The target was the galactitol-specific IIB component of a phosphotransferase system, from a bacterium of the Terrabacteria group.

Target sequence: MKIVAVCGMGIGTSVLLKMNAEKVLQDLGIDADIEAADIGVARGAAQTAEIVLTSEELAPEIGDVPAEVIVIENFFDLDEIHKKLSAAVR

Starting 85-residue minibinder: SRVIRIYIVEDKHDKFTIRLEYDEKDKKALESADIFAEAIREIVESEEKLSKSRVEEILSMMREFAVFMNKKYGAKVEYEYRNLQ

In silico complex, binder last:
């Protein structure tokens, strides 16, 4: 499973989102490859991803991709990420 | 008794370390802080020398994290940058 994490505030917040999501996936027992990307790289990476984790502001910028685009309102919030990833992967 | 302290320490060899001290008992709050500190450590270690704009980005992330932790868990996050030179 391939997931792309995208943030517009620079690579640092994308790293945080990636690491929080990795913890959540570990807790869910899901083996996934998460790539942190800025918006300029993300559209290309999203073409081969199953899930895109992004912000409200950037979701329209991702555009029409085959991946499921999940909006995370607060990248710091493990409970939010857990809830939304759990729902997306069942 | 609900304080999480994050220190970014620059030693005299321009190497950065991150220390996490806590007097917080909420396991979810501590887990969030631990991952945050690891993310900051990864950012710091990915560059041999941090630019001023990168340092400012890190401090901004710490400020926003402090607000989140207080709102979500009632935890007080204190952070500082220390230069040991």
């Amino acid at each position: 499973m391939k997931i792309v994490a995208v943030c517009g505030m620079g690579i640092g917040t994308s790293v945080l989102l990636k690491m929080n999501a990795e913890k959540v996936l570990q807790d869910l027992g899901i083996d996934a490859d998460i790539e942190a990307a800025d918006i300029g790289v993300a559209r290309g990476a999203a073409q081969t991803a199953e899930i895109v984790l992004t912000s409200e502001e950037l979701a329209p910028e991702i555009g029409d991709v085959p991946a499921e685009v999940i909006v995370i309102e607060n990248f710091f919030d493990l409970d939010e990420i857990h809830k939304k990833l759990s729902a997306a992967v069942r | 008794s609900r304080v999480i302290r994050i220190y970014i320490v620059e030693d005299k060899h321009d190497k950065f370390t991150i220390r996490l001290e806590y007097d917080e008992k909420d396991k979810k709050a501590l887990e969030s802080a631990d991952i945050f500190a690891e993310a900051i450590r990864e950012i710091v270690e990915s560059e041999e020398k941090l630019s001023k704009s990168r340092v400012e980005e890190i401090l901004s992330m710490m400020r926003e994290f402090a607000v989140f932790m207080n709102k979500k868990y009632g935890a007080k996050v204190e952070y500082e940058y220390r230069n040991l030179q």

The site comprised a loop at target residues G10 to G12, the helix following it, and a stretch from N74 to D79 that combined hydrophobic and acidic side chains. The binder faced it with two helices. All structures and outcomes were computed, and none was checked by experiment.

The replacements F36Y, A39V, R54F and F68M yielded a far looser predicted binder than the starting design. No reliable pose emerged. Binder F36 and F68 had both rested on target F76, so disturbing that aromatic cluster may have contributed, although no single replacement could be blamed.

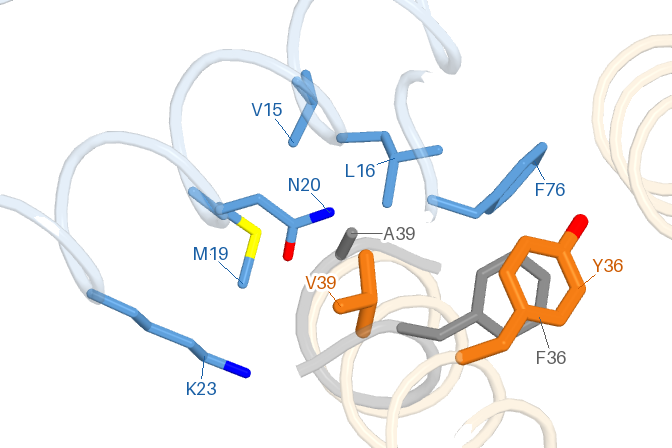
Binder A39V and F36Y near target L16, M19 and F76, with old side chains gray, new ones orange and target residues blue. Dashes in these pictures mark polar contacts in a single prediction; a bond that most other predictions lack is treated as absent in the text.

Versus the starting design, the mutant with I35D, A39Y and E64V was predicted to bind far worse. It could not be placed with confidence. Binder I35 had packed against target M19, N20, K23 and L78, where a charged aspartate was plausibly a poor substitute, and tyrosine may have crowded target L16.

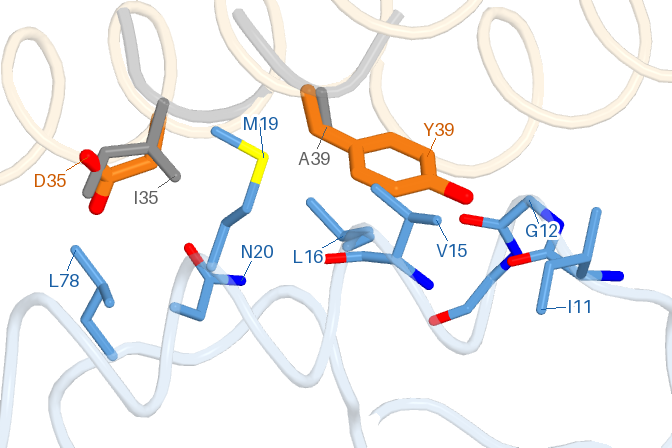
Binder A39Y and I35D, overlaid on the earlier pose, near target L16, M19, N20 and L78.

The model suggested that E31S, F36V and E64L left affinity far lower than before. The pose was again uncertain. Serine could not keep binder E31's salt bridge to target K23, and valine offered less surface than F36 had presented to target L16 and F76.

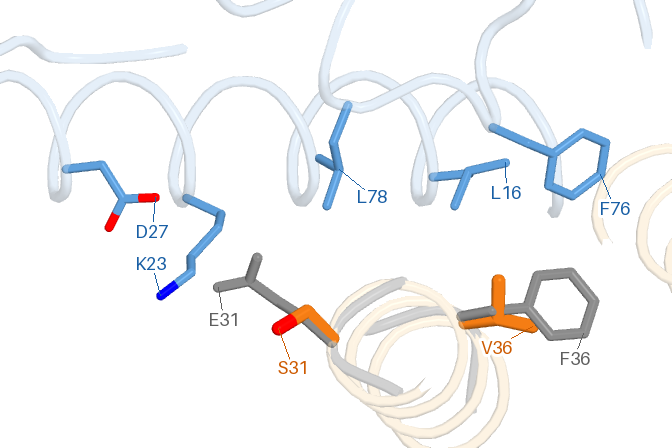
Binder E31S and F36V near target L16, K23 and F76.

Applied to the same design, K28G, F36M and F65N gave a looser predicted binder. Glycine lost the salt bridge to target D79, M36 touched target L16 but no longer F76, and polar N65 replaced a ring against F76. These losses apparently outweighed new contacts from binder E42 to target K18 and M19.

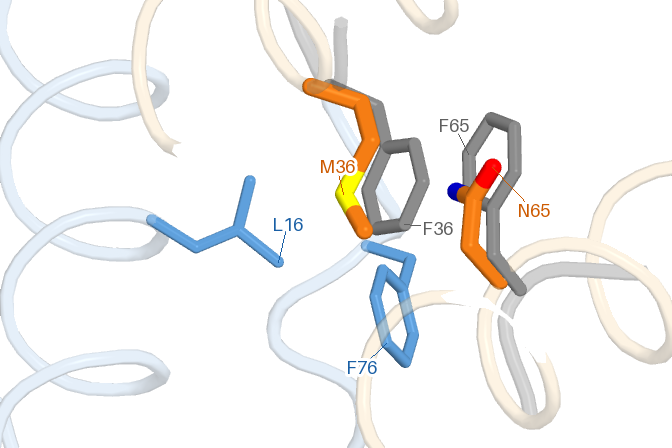
Binder F36M and F65N beside target L16 and F76.

Versus the starting design, D34K was predicted to bind better. Neither side chain touched the target steadily, so the effect was presumably indirect: binder E42 gained packing on target M19, and binder E31 no longer lay near the like charge of target D27. This mutant became the best design so far.

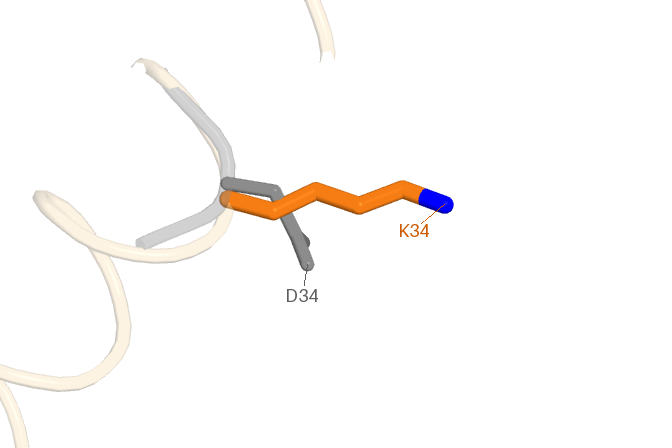
Binder D34K, with no target residue close enough to draw.

The model suggested that adding S32Y, A37V, A39I and R54Q raised affinity. Where serine had only grazed the target, Y32 packed on target D77 and L78 and hydrogen-bonded to the backbone of L78 and D79. Alanine 39 had reached only target L16, whereas isoleucine also covered V15 and M19. Binder Q54 settled against target I11, while V37 made no steady contact. The broader packing probably outweighed contacts lost by binder I35 and F36, and all four replacements were carried forward.

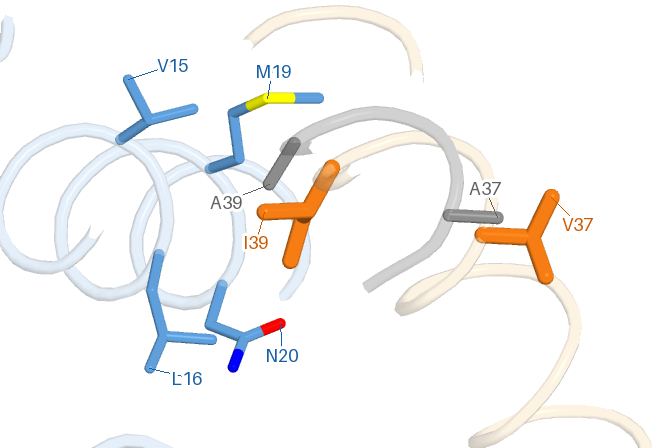
Binder A39I and A37V, with target V15, L16, M19 and N20.

The replacements V3E, Y32Q, S46E and Y81K yielded a far looser predicted binder than the best design so far. Binder Q32 still touched target L78 but lost D77 and the backbone hydrogen bonds. The other three positions lay off the interface, where new charges might have unsettled the binder's own fold.

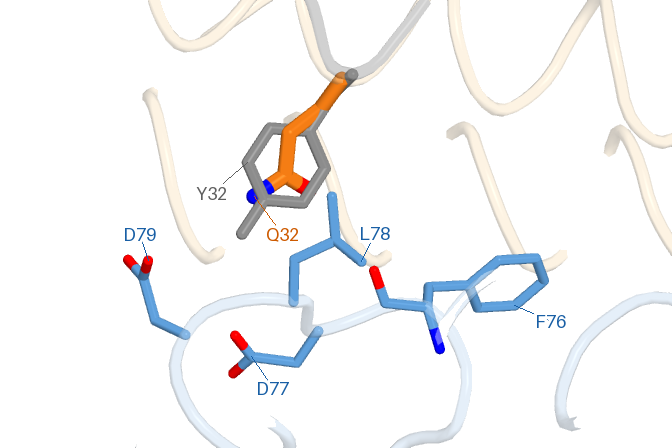
Binder Y32Q beside target D77, L78 and D79.

Versus the best design so far, the mutant with I35V, E57A, E64K and K72Y was expected to bind far worse. No dependable pose was found. Alanine could not reproduce binder E57's hydrogen bond to the target I11 backbone, nor tyrosine the salt bridges from binder K72 to target D77 and D79.

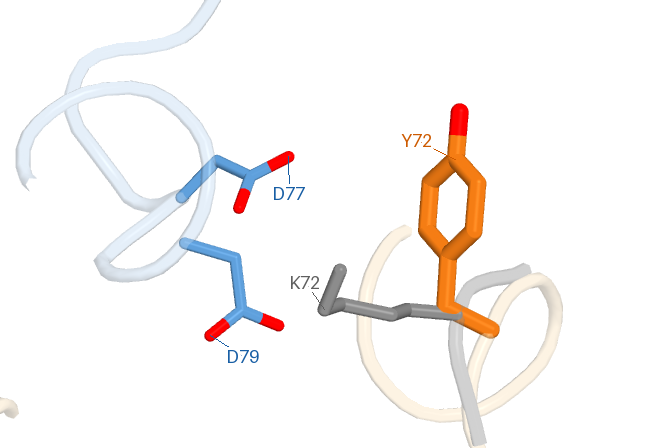
Binder K72Y, overlaid on the earlier pose, near target D77 and D79.

The model suggested that Y32A, E42K and E47N left affinity about where it was, and they were not kept. Alanine gave up the tyrosine's hydrogen bonds and only brushed target L78, while binder K42 packed on target V15 and M19 as glutamate had. Binder M61 shifted from target L16 to F76. The tyrosine thus seemed dispensable here, which argued against its loss alone explaining the Y32Q mutant.

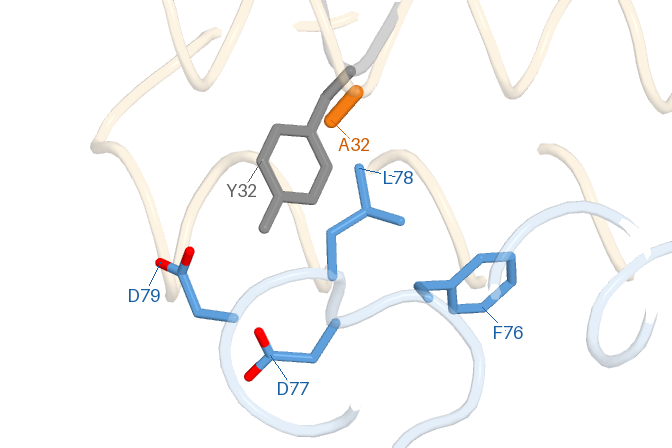
Binder Y32A beside target D77, L78 and D79.

Applied alone, I8V yielded a predicted binder equivalent to the best design so far and was set aside. This position in the binder's first strand had no steady target contact with either side chain.

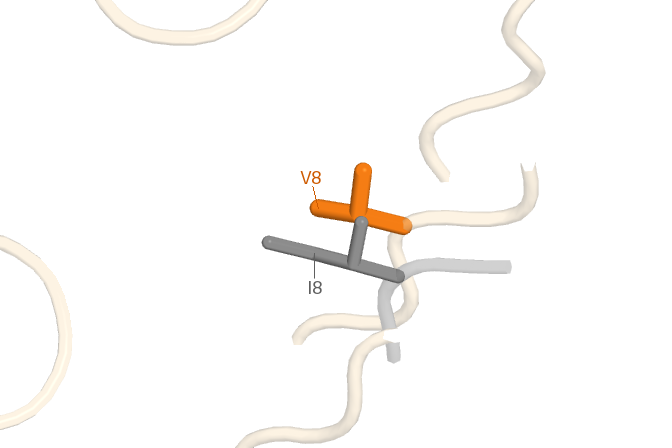
Binder I8V, with no target residue nearby.

Versus the best design so far, E57Y was predicted to bind far worse. This single replacement left the model without a trustworthy pose. Binder E57 had packed on target G10 and hydrogen-bonded to the backbone of I11. A carboxylate suits the exposed backbone amides of such a loop, and a bulky ring probably could not take over that role.

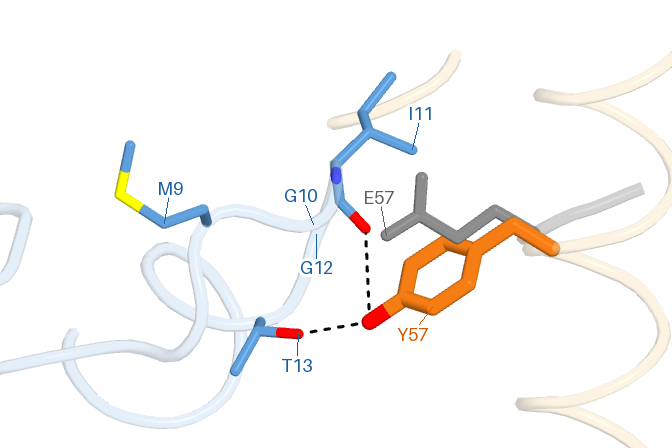
Binder E57Y beside target G10, I11 and G12.

The model suggested that I35M, E57H and F68L left affinity far lower than before. The pose was unresolved. Besides altering the contact with target K23, this mutant removed both the loop-binding carboxylate and the ring that had covered target N74, F76 and D77.

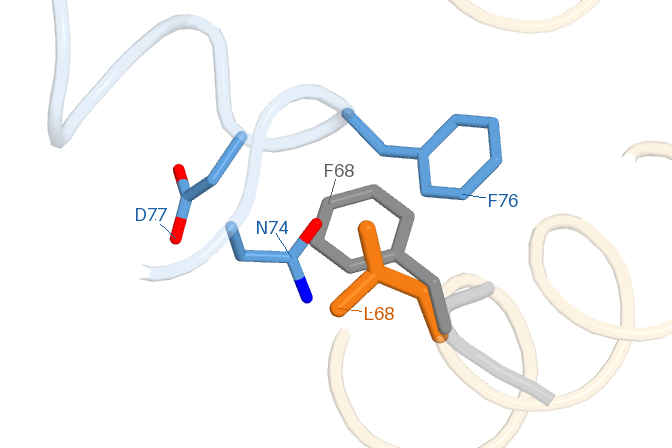
Binder F68L, overlaid on the earlier pose, near target N74, F76 and D77.

The replacement V3I gave a predicted binder on a par with the best design so far and was not retained. Both side chains sat in a binder loop without steady target contact.

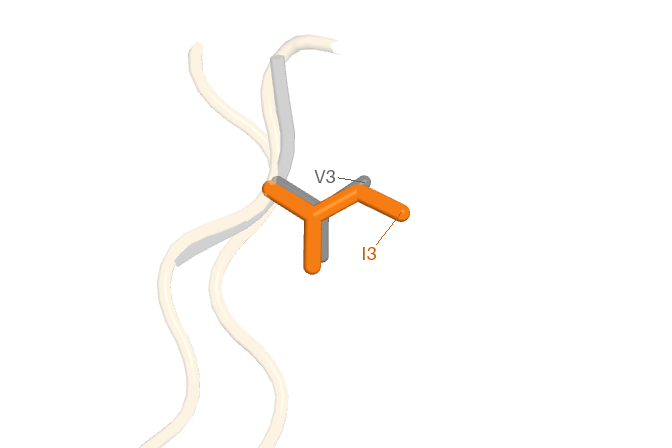
Binder V3I, with no target residue in range.

Versus the best design so far, the mutant with K28R, E42R and I43V was expected to bind about equally well, and it was not adopted. Binder K28 had by then only marginal contact with target D79, and arginine restored the salt bridge. Binder R42 still lay on target V15 and M19, and V43 kept isoleucine's contacts with target I11, G12 and V15.

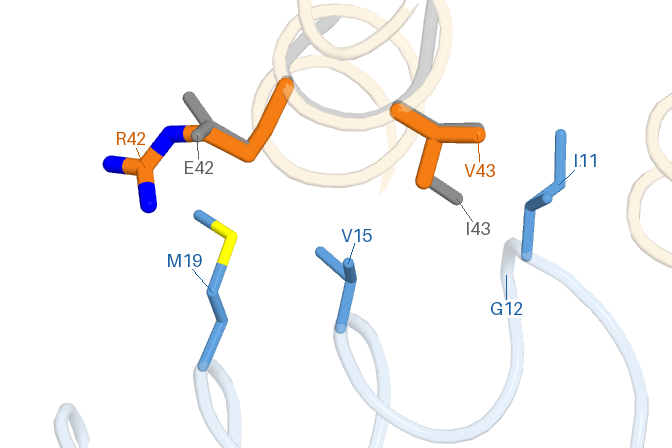
Binder I43V and E42R against target I11, G12, V15 and M19.

The model suggested that E42M, E57N and F65Q lowered affinity greatly. No convincing pose remained. Asparagine was shorter than binder E57 and uncharged, so it may have failed to hold the target loop, while glutamine removed an aromatic partner of target F76.

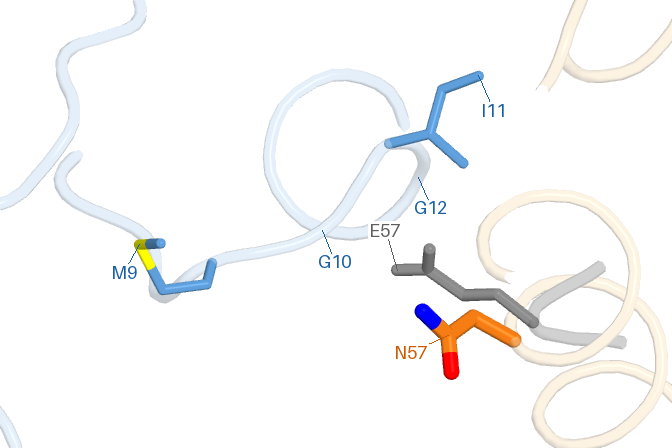
Binder E57N, overlaid on the earlier pose, near target G10, I11 and G12.

Together, E47S, F68L and K72Y yielded a far looser predicted binder. The pose was uncertain even with binder E57 intact. Binder E47 had scarcely touched target I11, so the likelier causes were the loss of the F68 ring against target F76 and of the K72 charge against target D77 and D79.

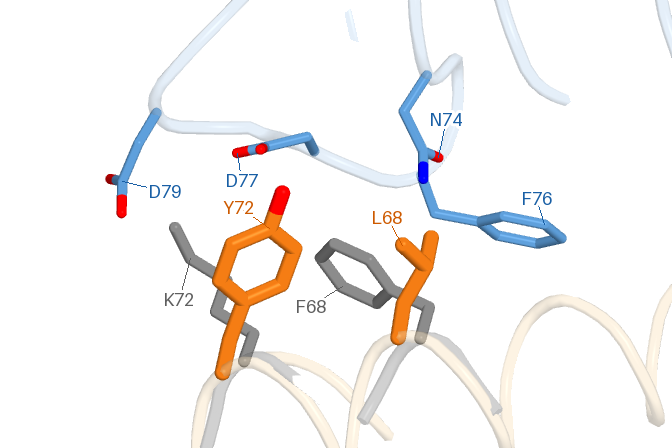
Binder F68L and K72Y, overlaid on the earlier pose, near target N74, F76, D77 and D79.

Versus the best design so far, the mutant with K28R, S53A and Y73F was predicted to bind better, and it was kept. Binder R28 formed a salt bridge with target D79, A53 and F73 made no steady contact, and binder M61 moved from target L16 to F76. Both the bridge and this shift had appeared earlier without a gain, so the contacts did not fully explain the result.

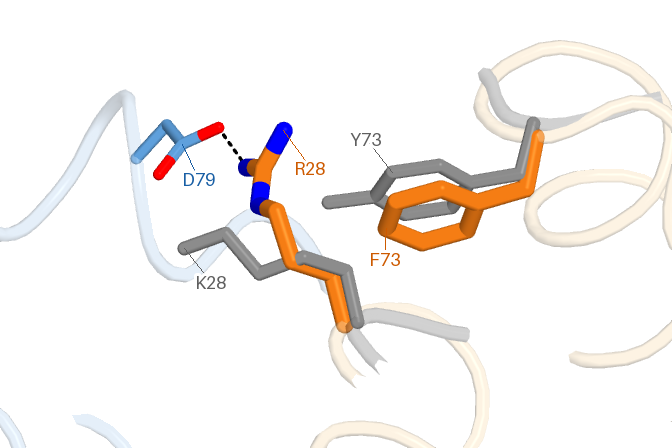
Binder K28R and Y73F near target D79.

This mutant was the best design overall, carrying K28R, S32Y, D34K, A37V, A39I, S53A, R54Q and Y73F. It was predicted to bind far better than the starting design, with a confidently modelled interface.

Final sequence: SRVIRIYIVEDKHDKFTIRLEYDEKDKRALEYAKIFVEIIREIVESEEKLSKAQVEEILSMMREFAVFMNKKFGAKVEYEYRNLQ

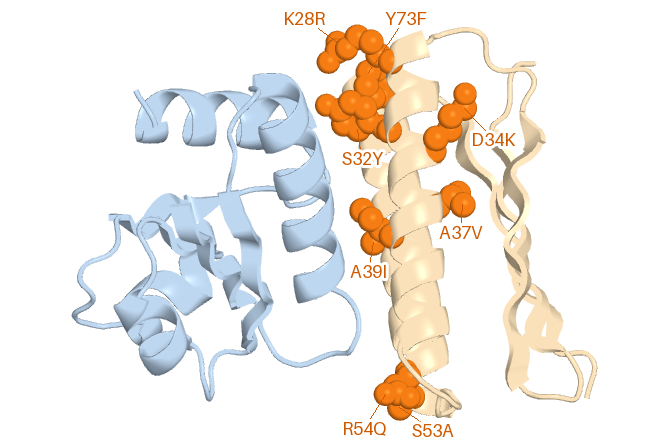
The final complex, with the target pale blue, the binder pale orange and side chains differing from the start as orange spheres.

Taken together, the predictions favored a binder that held both ends of the site and filled the hydrophobic surface between them. At one end, glutamate at binder position 57 bonded to the target I11 backbone, and every mutant lacking it fared far worse. At the other, binder R28 and K72 supplied positive charge to target D79, with K72 also reaching D77. Between them, binder F36, F65 and F68, joined by M61 and E64, surrounded target F76, while I35, I39 and I43 lined the target helix and the adjoining loop. Binder position 42 tolerated long side chains of either charge, position 43 accepted valine, and the tyrosine at 32 added contacts without appearing essential. The predictions argued most directly against a bulky ring at position 57. They also disfavored replacing the phenylalanines around target F76 or removing the charge at binder position 72, although that evidence came only from mutants with several replacements.